Engineer: The target is an acyl carrier protein from an unclassified Pseudomonas.

Target sequence: METKRDKTQLTKAIIDLFVSTIGFIPRDAVTLKTNFIRDFAIIDDDLTCFMMQVKWQYQLKPEAGDWERIETIEEVVDLILAKPDL

Starting nanobody sequence: QVQLVESGGGLVQAGGSLRLSCAASGFTFNIIVTHWYRQAPGKEREWVAAIPARNNATHYADSVKGRFTISRDNAKNTVYLQMNSLKPEDTAVYYCNVVERLRPLRYYHYWGQGTQVTVSS

Predicted complex (target, then binder):
Amino acid sequence: METKRDKTQLTKAIIDLFVSTIGFIPRDAVTLKTNFIRDFAIIDDDLTCFMMQVKWQYQLKPEAGDWERIETIEEVVDLILAKPDL
Amino acid sequence: QVQLVESGGGLVQAGGSLRLSCAASGFTFNIIVTHWYRQAPGKEREWVAAIPARNNATHYADSVKGRFTISRDNAKNTVYLQMNSLKPEDTAVYYCNVVERLRPLRYYHYWGQGTQVTVSS
């Protein structure tokens, strides 16, 4: 099993979802290290909508505390990878 | 309604510098970020730099990093692009893009008319 390839594909998908949802950030400005607040000052309501779209698309039921601590694209990706079941 | 006036373009020798300005007029309500884009003849428009309205976390395309600096003067409602060490590859029409947030996930993009930058060898 190649977890590295899964992370690469997922990263692309999450960045695509992010820029399509948060409609003011150029895709070329986004990396795994992109911090939602520090880098772009994304307003809480908009960030919440993005996180809900991630949950729906990947059928996640993470604990509220897990999502509250997520600050970067990589942390979203890692949360999805850490949830192996439906 | 926001109106954008770009200025500072022109003809410059390679290695030279220019400073572009993007002045917003009217009410600048709920602006969240300003971008610079550029478009060379026969090429797609490409993103160059960004500065959010509420912090100084500037962002640059790899092709300009270290040579260009984006900055903001809130008193004048103006964003600048300082372009140093200019190369012929930087020749393009440069566009200011200002983004207003209307409501959650609804953004309106204002575009300037563009200013020509020509870098000769």
């Amino acid at each position: 099993m190649e977890t590295k390839r899964d992370k690469t594909q997922l990263t692309k998908a999450i960045i695509d979802l992010f820029v399509s949802t948060i409609g003011f950030i150029p895709r070329d400005a986004v990396t795994l290290k992109t911090n939602f607040i520090r880098d772009f000052a994304i307003i809480d309501d908009d960030l919440t909508c993005f996180m809900m779209q991630v949950k729906w698309q990947y059928q996640l039921k993470p604990e509220a505390g897990d999502w509250e601590r997520i600050e970067t694209i990589e942390e979203v990706v890692d949360l999805i990878l850490a949830k192996p079941d439906l | 309604q926001v109106q954008l006036v770009e200025s500072g373009g022109g003809l410059v020798q390679a290695g030279g510098s220019l400073r572009l300005s993007c002045a917003a007029s009217g009410f600048t309500f709920n602006i969240i970020v300003t971008h610079w884009y550029r478009q060379a003849p026969g090429k797609e428009r490409e993103w160059v730099a960004a500065i959010p309205a509420r912090n100084n976390a500037t962002h640059y395309a790899d092709s300009v990093k270290g040579r260009f600096t984006i900055s903001r003067d809130n008193a004048k409602n103006t964003v600048y692009l300082q372009m140093n060490s200019l190369k012929p590859e930087d020749t393009a029409v440069y566009y200011c893009n200002v983004v207003e947030r209307l409501r959650p996930l609804r953004y309106y993009h204002y575009w300037g008319q563009g200013t020509q930058v020509t870098v000769s060898s």

Analyst: Every structure and every effect on binding described here comes from computation rather than measurement.

Engineer: Numbering straight along each chain, is V33I in the binder's CDR1 predicted to hurt binding?

Analyst: No, it is predicted to help. Val33 touches only the target's Phe24, while isoleucine, one carbon larger, also reaches Phe40. Bridging two aromatic rings probably buries more nonpolar surface. V33I is carried forward.

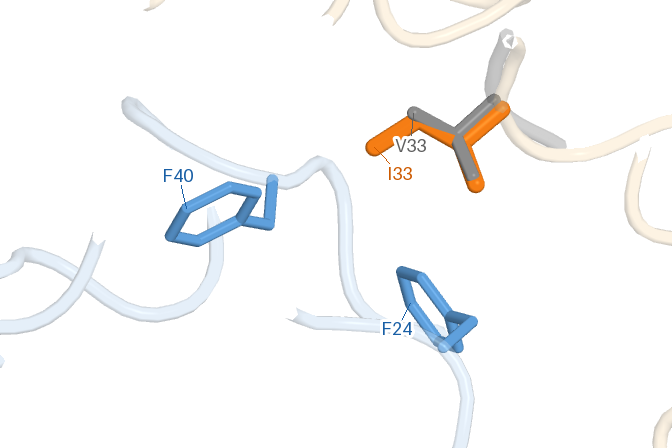
V33I beside the target's Phe24 and Phe40, with the old side chain gray, the new one orange and target residues blue. In every panel, a dashed line is a polar contact in that particular model; the text counts only contacts that most of the models share.

Engineer: Is the P104T variant, in CDR3, predicted to bind the target more strongly?

Analyst: Yes, it appears to bind more strongly. Pro104 rests against the target's Asp45, and threonine touches both Asp45 and Asp46. The added contact may help, as may freeing the loop from proline's ring. P104T joins V33I in the best design so far.

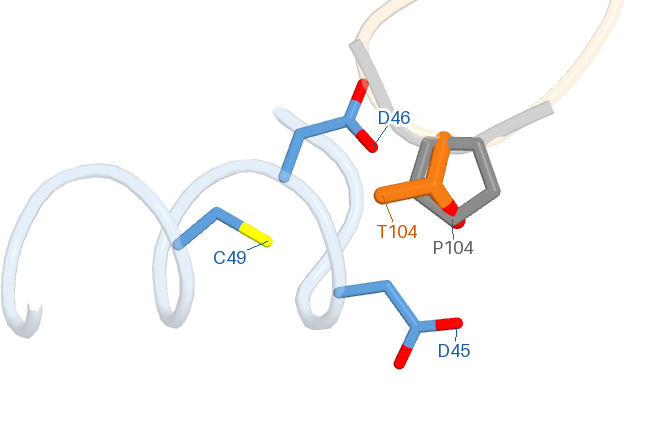
P104T with the target's Asp45, Asp46 and Cys49.

Engineer: Does T104I show enhanced predicted affinity over the best design so far?

Analyst: No, the two come out comparable. Isoleucine keeps threonine's contacts with the target's Asp45 and Asp46 and adds Cys49, to no clear benefit. Both side chains are branched near the backbone, so shape may matter more here than the hydroxyl. Thr104 stays.

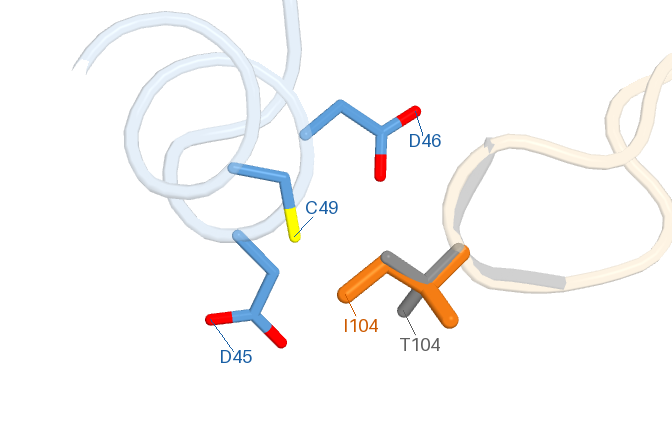
T104I with the target's Asp45, Asp46 and Cys49.

Engineer: What consequence does Y107R, also in CDR3, have for modelled binding?

Analyst: Predicted binding becomes much weaker. Tyr107 lies across the target's Ile22, Gly23 and Phe24 and hydrogen-bonds to Asp46. Arginine forms a salt bridge with Asp46 but keeps only Phe24 of the other three. The binder's His109 picks up Phe24, while its Thr104 leaves both aspartates and its Leu105 leaves Thr21. A charge pair apparently cannot replace the ring's broad contact.

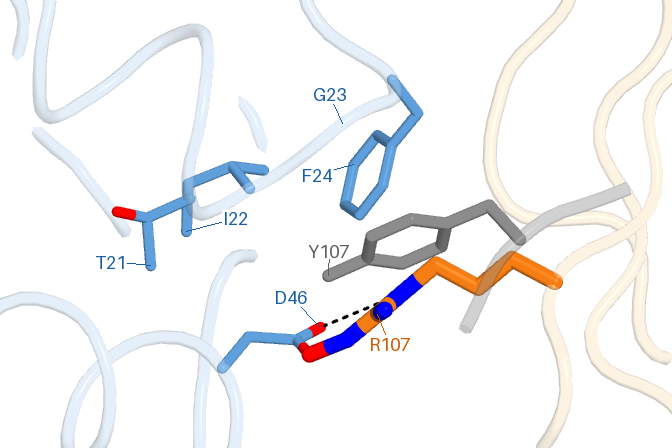
Y107R with the target's Thr21, Ile22, Gly23, Phe24 and Asp46.

Engineer: Give a predicted verdict on R101G in CDR3: tighter, looser or the same?

Analyst: Much looser, by prediction. Arg101 leans against the target's Ile43 and forms a salt bridge with Asp46. Glycine, having no side chain, holds no lasting contact, and the binder's Thr104 also loses Asp46. Arginine seems to anchor the loop at this acidic patch.

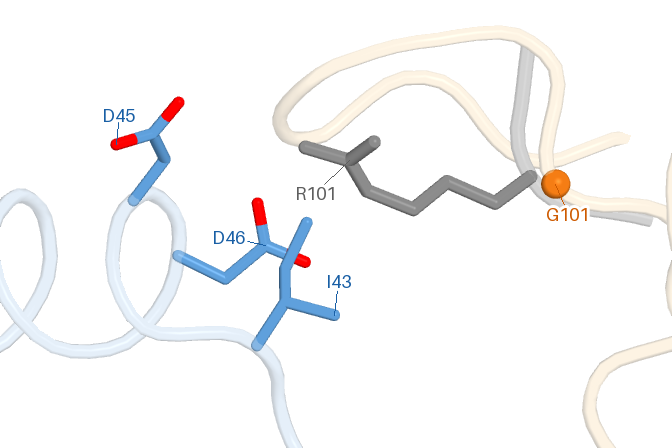
R101G with the target's Ile43, Asp45 and Asp46.

Engineer: Is Y107A expected to hurt binding?

Analyst: Yes, it badly hurts predicted binding. Alanine only grazes the target's Phe24, giving up Ile22, Gly23 and the hydrogen bond to Asp46. The binder's His109 again meets Phe24, but its Arg101 loses Ile43 and its Thr104 loses both aspartates. That suggests the tyrosine also supports the surrounding loop.

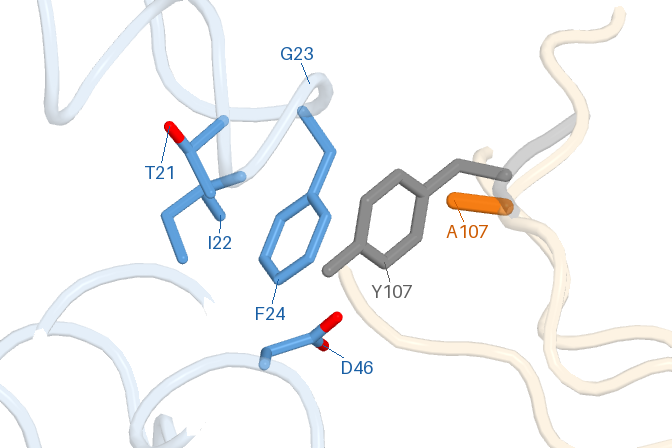
Y107A with the target's Thr21, Ile22, Gly23, Phe24 and Asp46.

Engineer: Is the R101F variant predicted to bind more strongly?

Analyst: No, it appears to bind far more weakly. Its placement on the target is too uncertain to read contacts from. Phenylalanine cannot reproduce arginine's salt bridge with the target's Asp46, which is a plausible cause, though an unconfirmed one.

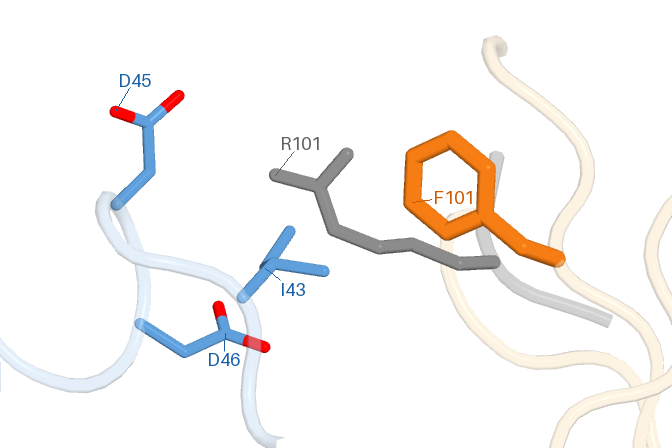
R101F with the target's Ile43, Asp45 and Asp46.

Engineer: Does L105E, in CDR3, enhance predicted affinity over the best design so far?

Analyst: No, predicted affinity is greatly diminished. Leu105 nestles against the target's Thr21, Asp46 and Cys49, and its backbone hydrogen-bonds to Asp46. Glutamate keeps no stable contact, the binder's Thr104 loses both aspartates, and its Tyr107 loses Ile22. A negative charge is probably repelled here, and it also removes a nonpolar contact surface.

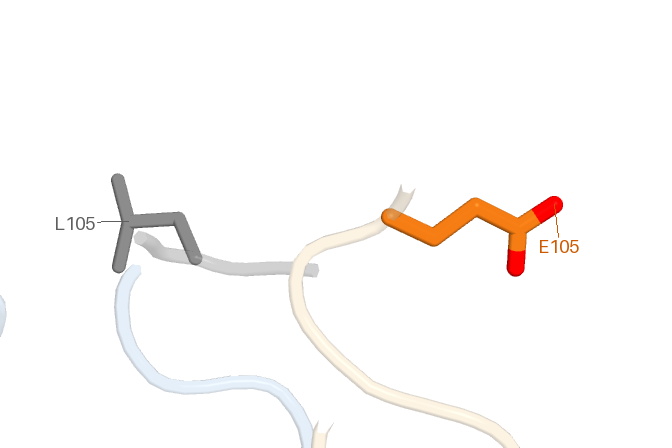
L105E, with the old binder laid onto the new pose and no target residue near enough to draw.

Engineer: What does I32V, in CDR1, do to binding in the models?

Analyst: Predicted binding becomes stronger. Isoleucine and valine both touch the target's Phe24, and the one new contact is elsewhere, between His59 in the binder's CDR2 and the target's Ala29. The smaller residue may let the binder settle a little differently, but the contacts give no firm explanation. I32V is kept alongside V33I and P104T.

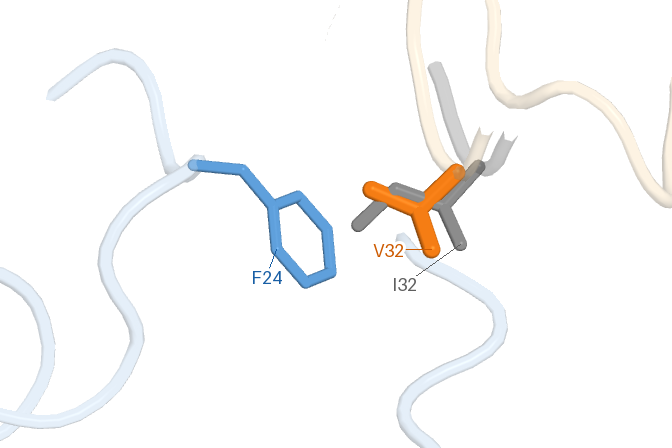
I32V with the target's Phe24.

Engineer: Is Y107P predicted to bind tighter, looser or the same?

Analyst: Far looser, as modelled. Proline retains the target's Phe24 but not Ile22, Gly23 or the hydrogen bond to Asp46. The binder's His59, Arg101 and Thr104 also part from Ala29, Ile43 and Asp45, respectively. Proline lacks tyrosine's reach and may distort the loop too.

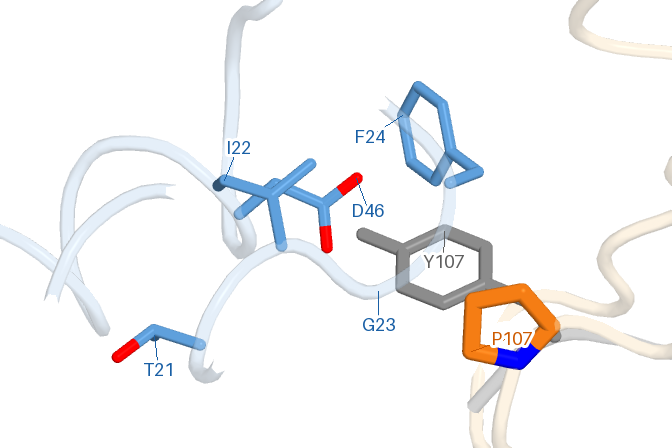
Y107P with the target's Thr21, Ile22, Gly23, Phe24 and Asp46.

Engineer: Does L105Y hurt predicted binding?

Analyst: Yes, the predicted loss is large. Yet tyrosine touches the target's Thr21, Asp46 and Cys49 just as leucine does, and keeps the backbone hydrogen bond. The contacts don't account for the result, although a bulky ring with a polar tip may fit this spot poorly.

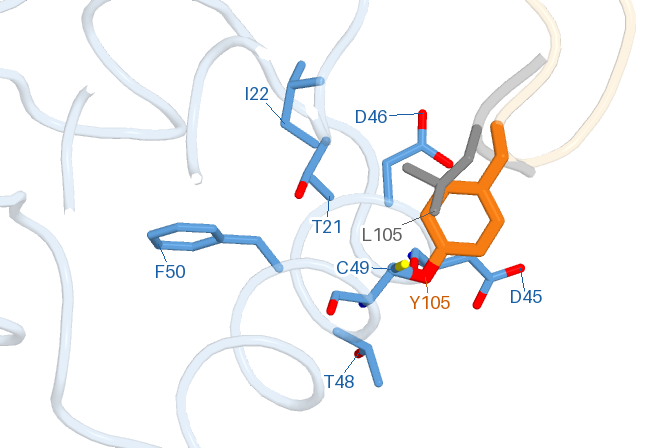
L105Y with the target's Thr21, Ile22, Asp45, Asp46, Thr48, Cys49 and Phe50.

Engineer: Is the R101L variant expected to bind more strongly?

Analyst: No, it is expected to bind much more weakly. Leucine merely brushes the target's Ile43 and cannot form the salt bridge. The binder's Tyr107 gains a contact with Asp46, but its Thr104 loses Asp45, and its Leu105 loses both Thr21 and the backbone hydrogen bond. Nonpolar bulk seems no substitute for arginine's length and charge.

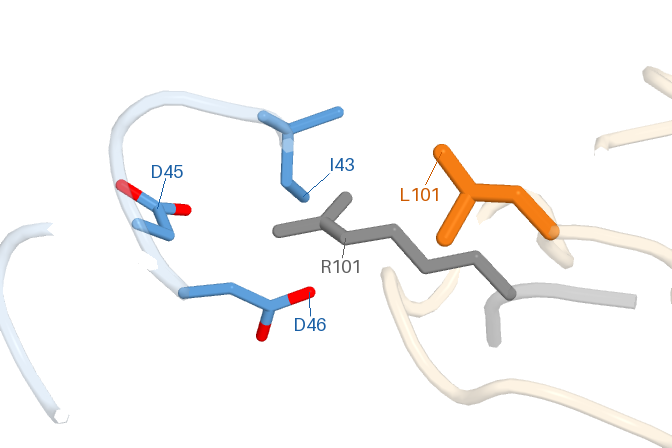
R101L with the target's Ile43, Asp45 and Asp46.

Engineer: Does Y107L show enhanced computed affinity over the best design so far?

Analyst: No, computed affinity is sharply diminished. Leucine covers the target's Gly23 and Phe24 but misses Ile22 and has no hydroxyl to offer Asp46. The binder's His59, Thr104 and Leu105 lose Ala29, Asp45 and Thr21, respectively. Being hydrophobic is apparently not enough here.

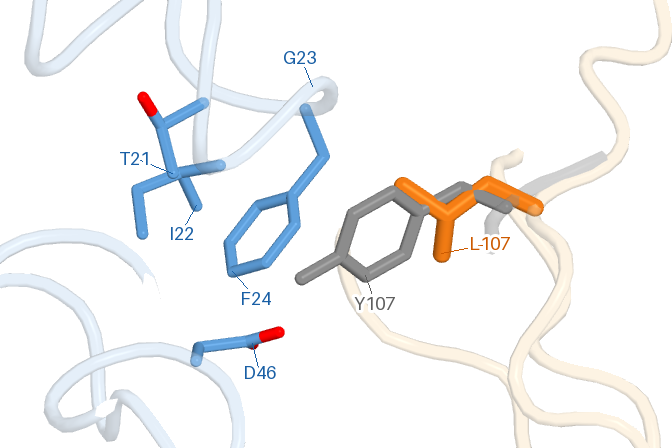
Y107L with the target's Thr21, Ile22, Gly23, Phe24 and Asp46.

Engineer: What consequence does H109R, in CDR3, have for predicted binding?

Analyst: Essentially none is predicted. Histidine and arginine each hydrogen-bond to the backbone of the target's Gly23. Either donor seems to serve, and the added charge finds no acidic partner. His109 stays.

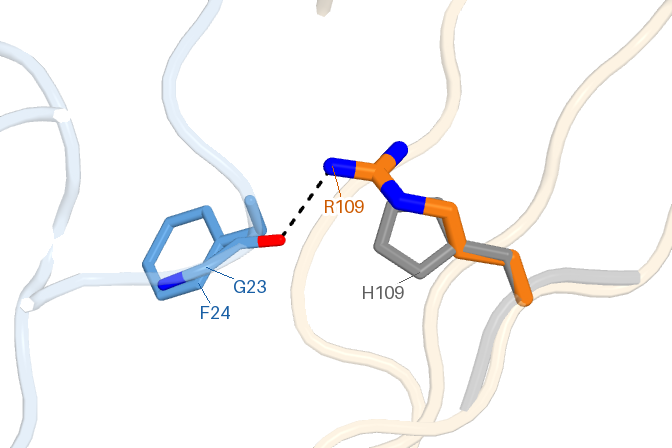
H109R with the target's Gly23 and Phe24.

Engineer: What is the predicted verdict on R101N: tighter, looser or the same?

Analyst: The prediction is much looser. Asparagine is polar but short and neutral, and it keeps neither the target's Ile43 nor Asp46, nor any other lasting contact. As with glycine, phenylalanine and leucine, the likely problem is losing a positive charge that can reach Asp46.

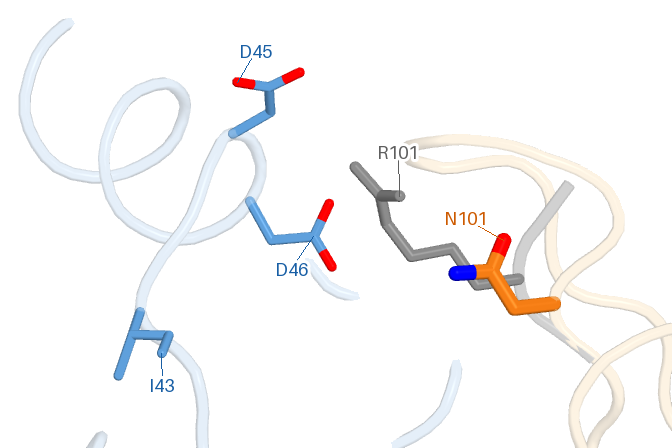
R101N with the target's Ile43, Asp45 and Asp46.

Engineer: Is I33T predicted to hurt binding?

Analyst: Yes, it hurts predicted binding greatly. Threonine still touches the target's Phe24 but no longer Phe40. Valine also falls short of Phe40, and threonine additionally brings a hydroxyl into an aromatic patch, so both size and nonpolar character probably count.

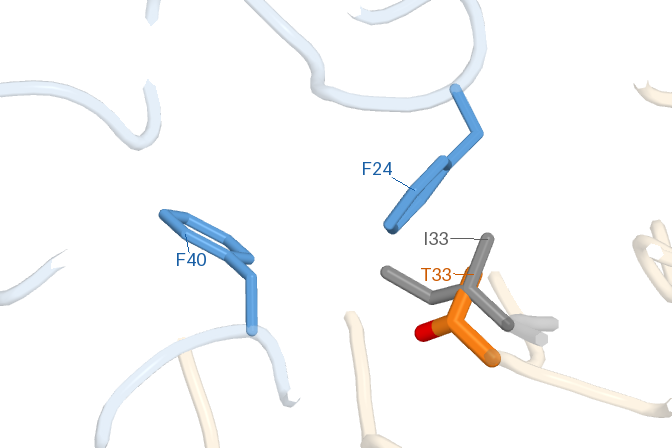
I33T with the target's Phe24 and Phe40.

Engineer: Is the Y107K variant modelled to bind more strongly?

Analyst: No, it appears to bind far more weakly. Lysine touches the target's Phe24, hydrogen-bonds to the Ile22 backbone and forms a salt bridge with Asp46, but no longer lies against Ile22 and Gly23. The binder's Leu105 trades Thr21 for Asp45, its Thr104 loses Asp45, and its His59 loses Ala29. As with arginine, new polar links don't seem to repay the missing ring.

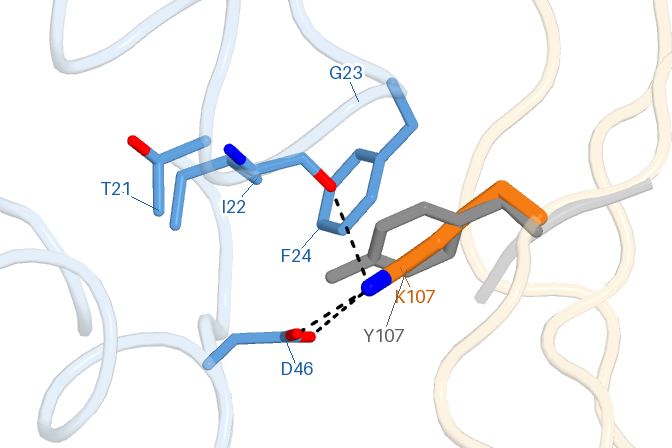
Y107K with the target's Thr21, Ile22, Gly23, Phe24 and Asp46.

Engineer: Does L105F enhance predicted affinity over the best design so far?

Analyst: No, predicted affinity is diminished, though less severely than with tyrosine or glutamate. Phenylalanine keeps the target's Thr21, Asp46 and Cys49 and adds Ile22 and Phe50, but the backbone hydrogen bond to Asp46 goes. The binder's Arg101 gains a contact with Asp46, and its Thr104 shifts from Asp45 to Cys49. Since tyrosine keeps that hydrogen bond and still fares badly, ring bulk is the likelier shared problem. Leu105 stays.

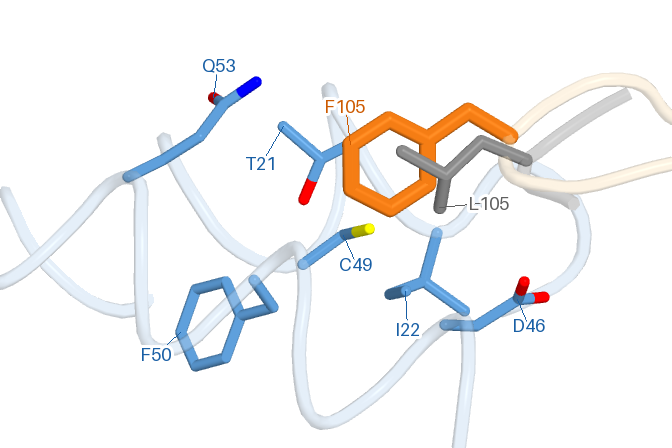
L105F with the target's Thr21, Ile22, Asp46, Cys49, Phe50 and Gln53.

Engineer: Which design comes out best overall?

Analyst: The one carrying I32V+V33I+P104T. It is predicted to bind far more strongly than the starting nanobody, and its interface is modelled with confidence.

Final sequence: QVQLVESGGGLVQAGGSLRLSCAASGFTFNIVITHWYRQAPGKEREWVAAIPARNNATHYADSVKGRFTISRDNAKNTVYLQMNSLKPEDTAVYYCNVVERLRTLRYYHYWGQGTQVTVSS

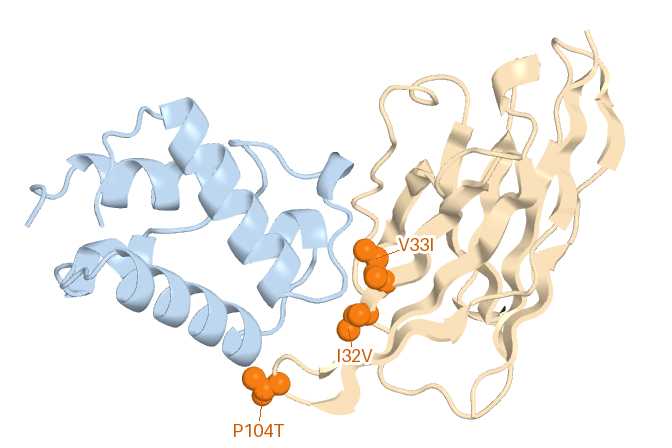
The final complex, with the target pale blue, the binder pale orange and the side chains that differ from the start as orange spheres.

Engineer: What does this target want from a binder?

Analyst: The predictions favor nonpolar cover for the target's Phe24 and Phe40, with valine at binder position 32 and isoleucine at 33 to span both rings. Around the target's Asp46, they favor three CDR3 residues: Arg101 for a long reach and a salt bridge, Leu105 for a compact fit against Thr21 and Cys49, and Tyr107 for a ring across Ile22 to Phe24 with a hydroxyl for Asp46. Position 104 accepts threonine or isoleucine, and 109 accepts histidine or arginine as a donor to the Gly23 backbone.

The binder's His35, Trp47, Pro52, Asn55, Ala57, His59 and Val99 complete the modelled interface, but none is varied, so their preferences are unknown.

The predictions argue against a polar residue at 33, a neutral one at 101, an acidic or aromatic one at 105, and trading Tyr107 for a small, aliphatic or positively charged residue. They favor modest changes in fit around these anchors, since an extra contact or salt bridge does not by itself improve predicted binding.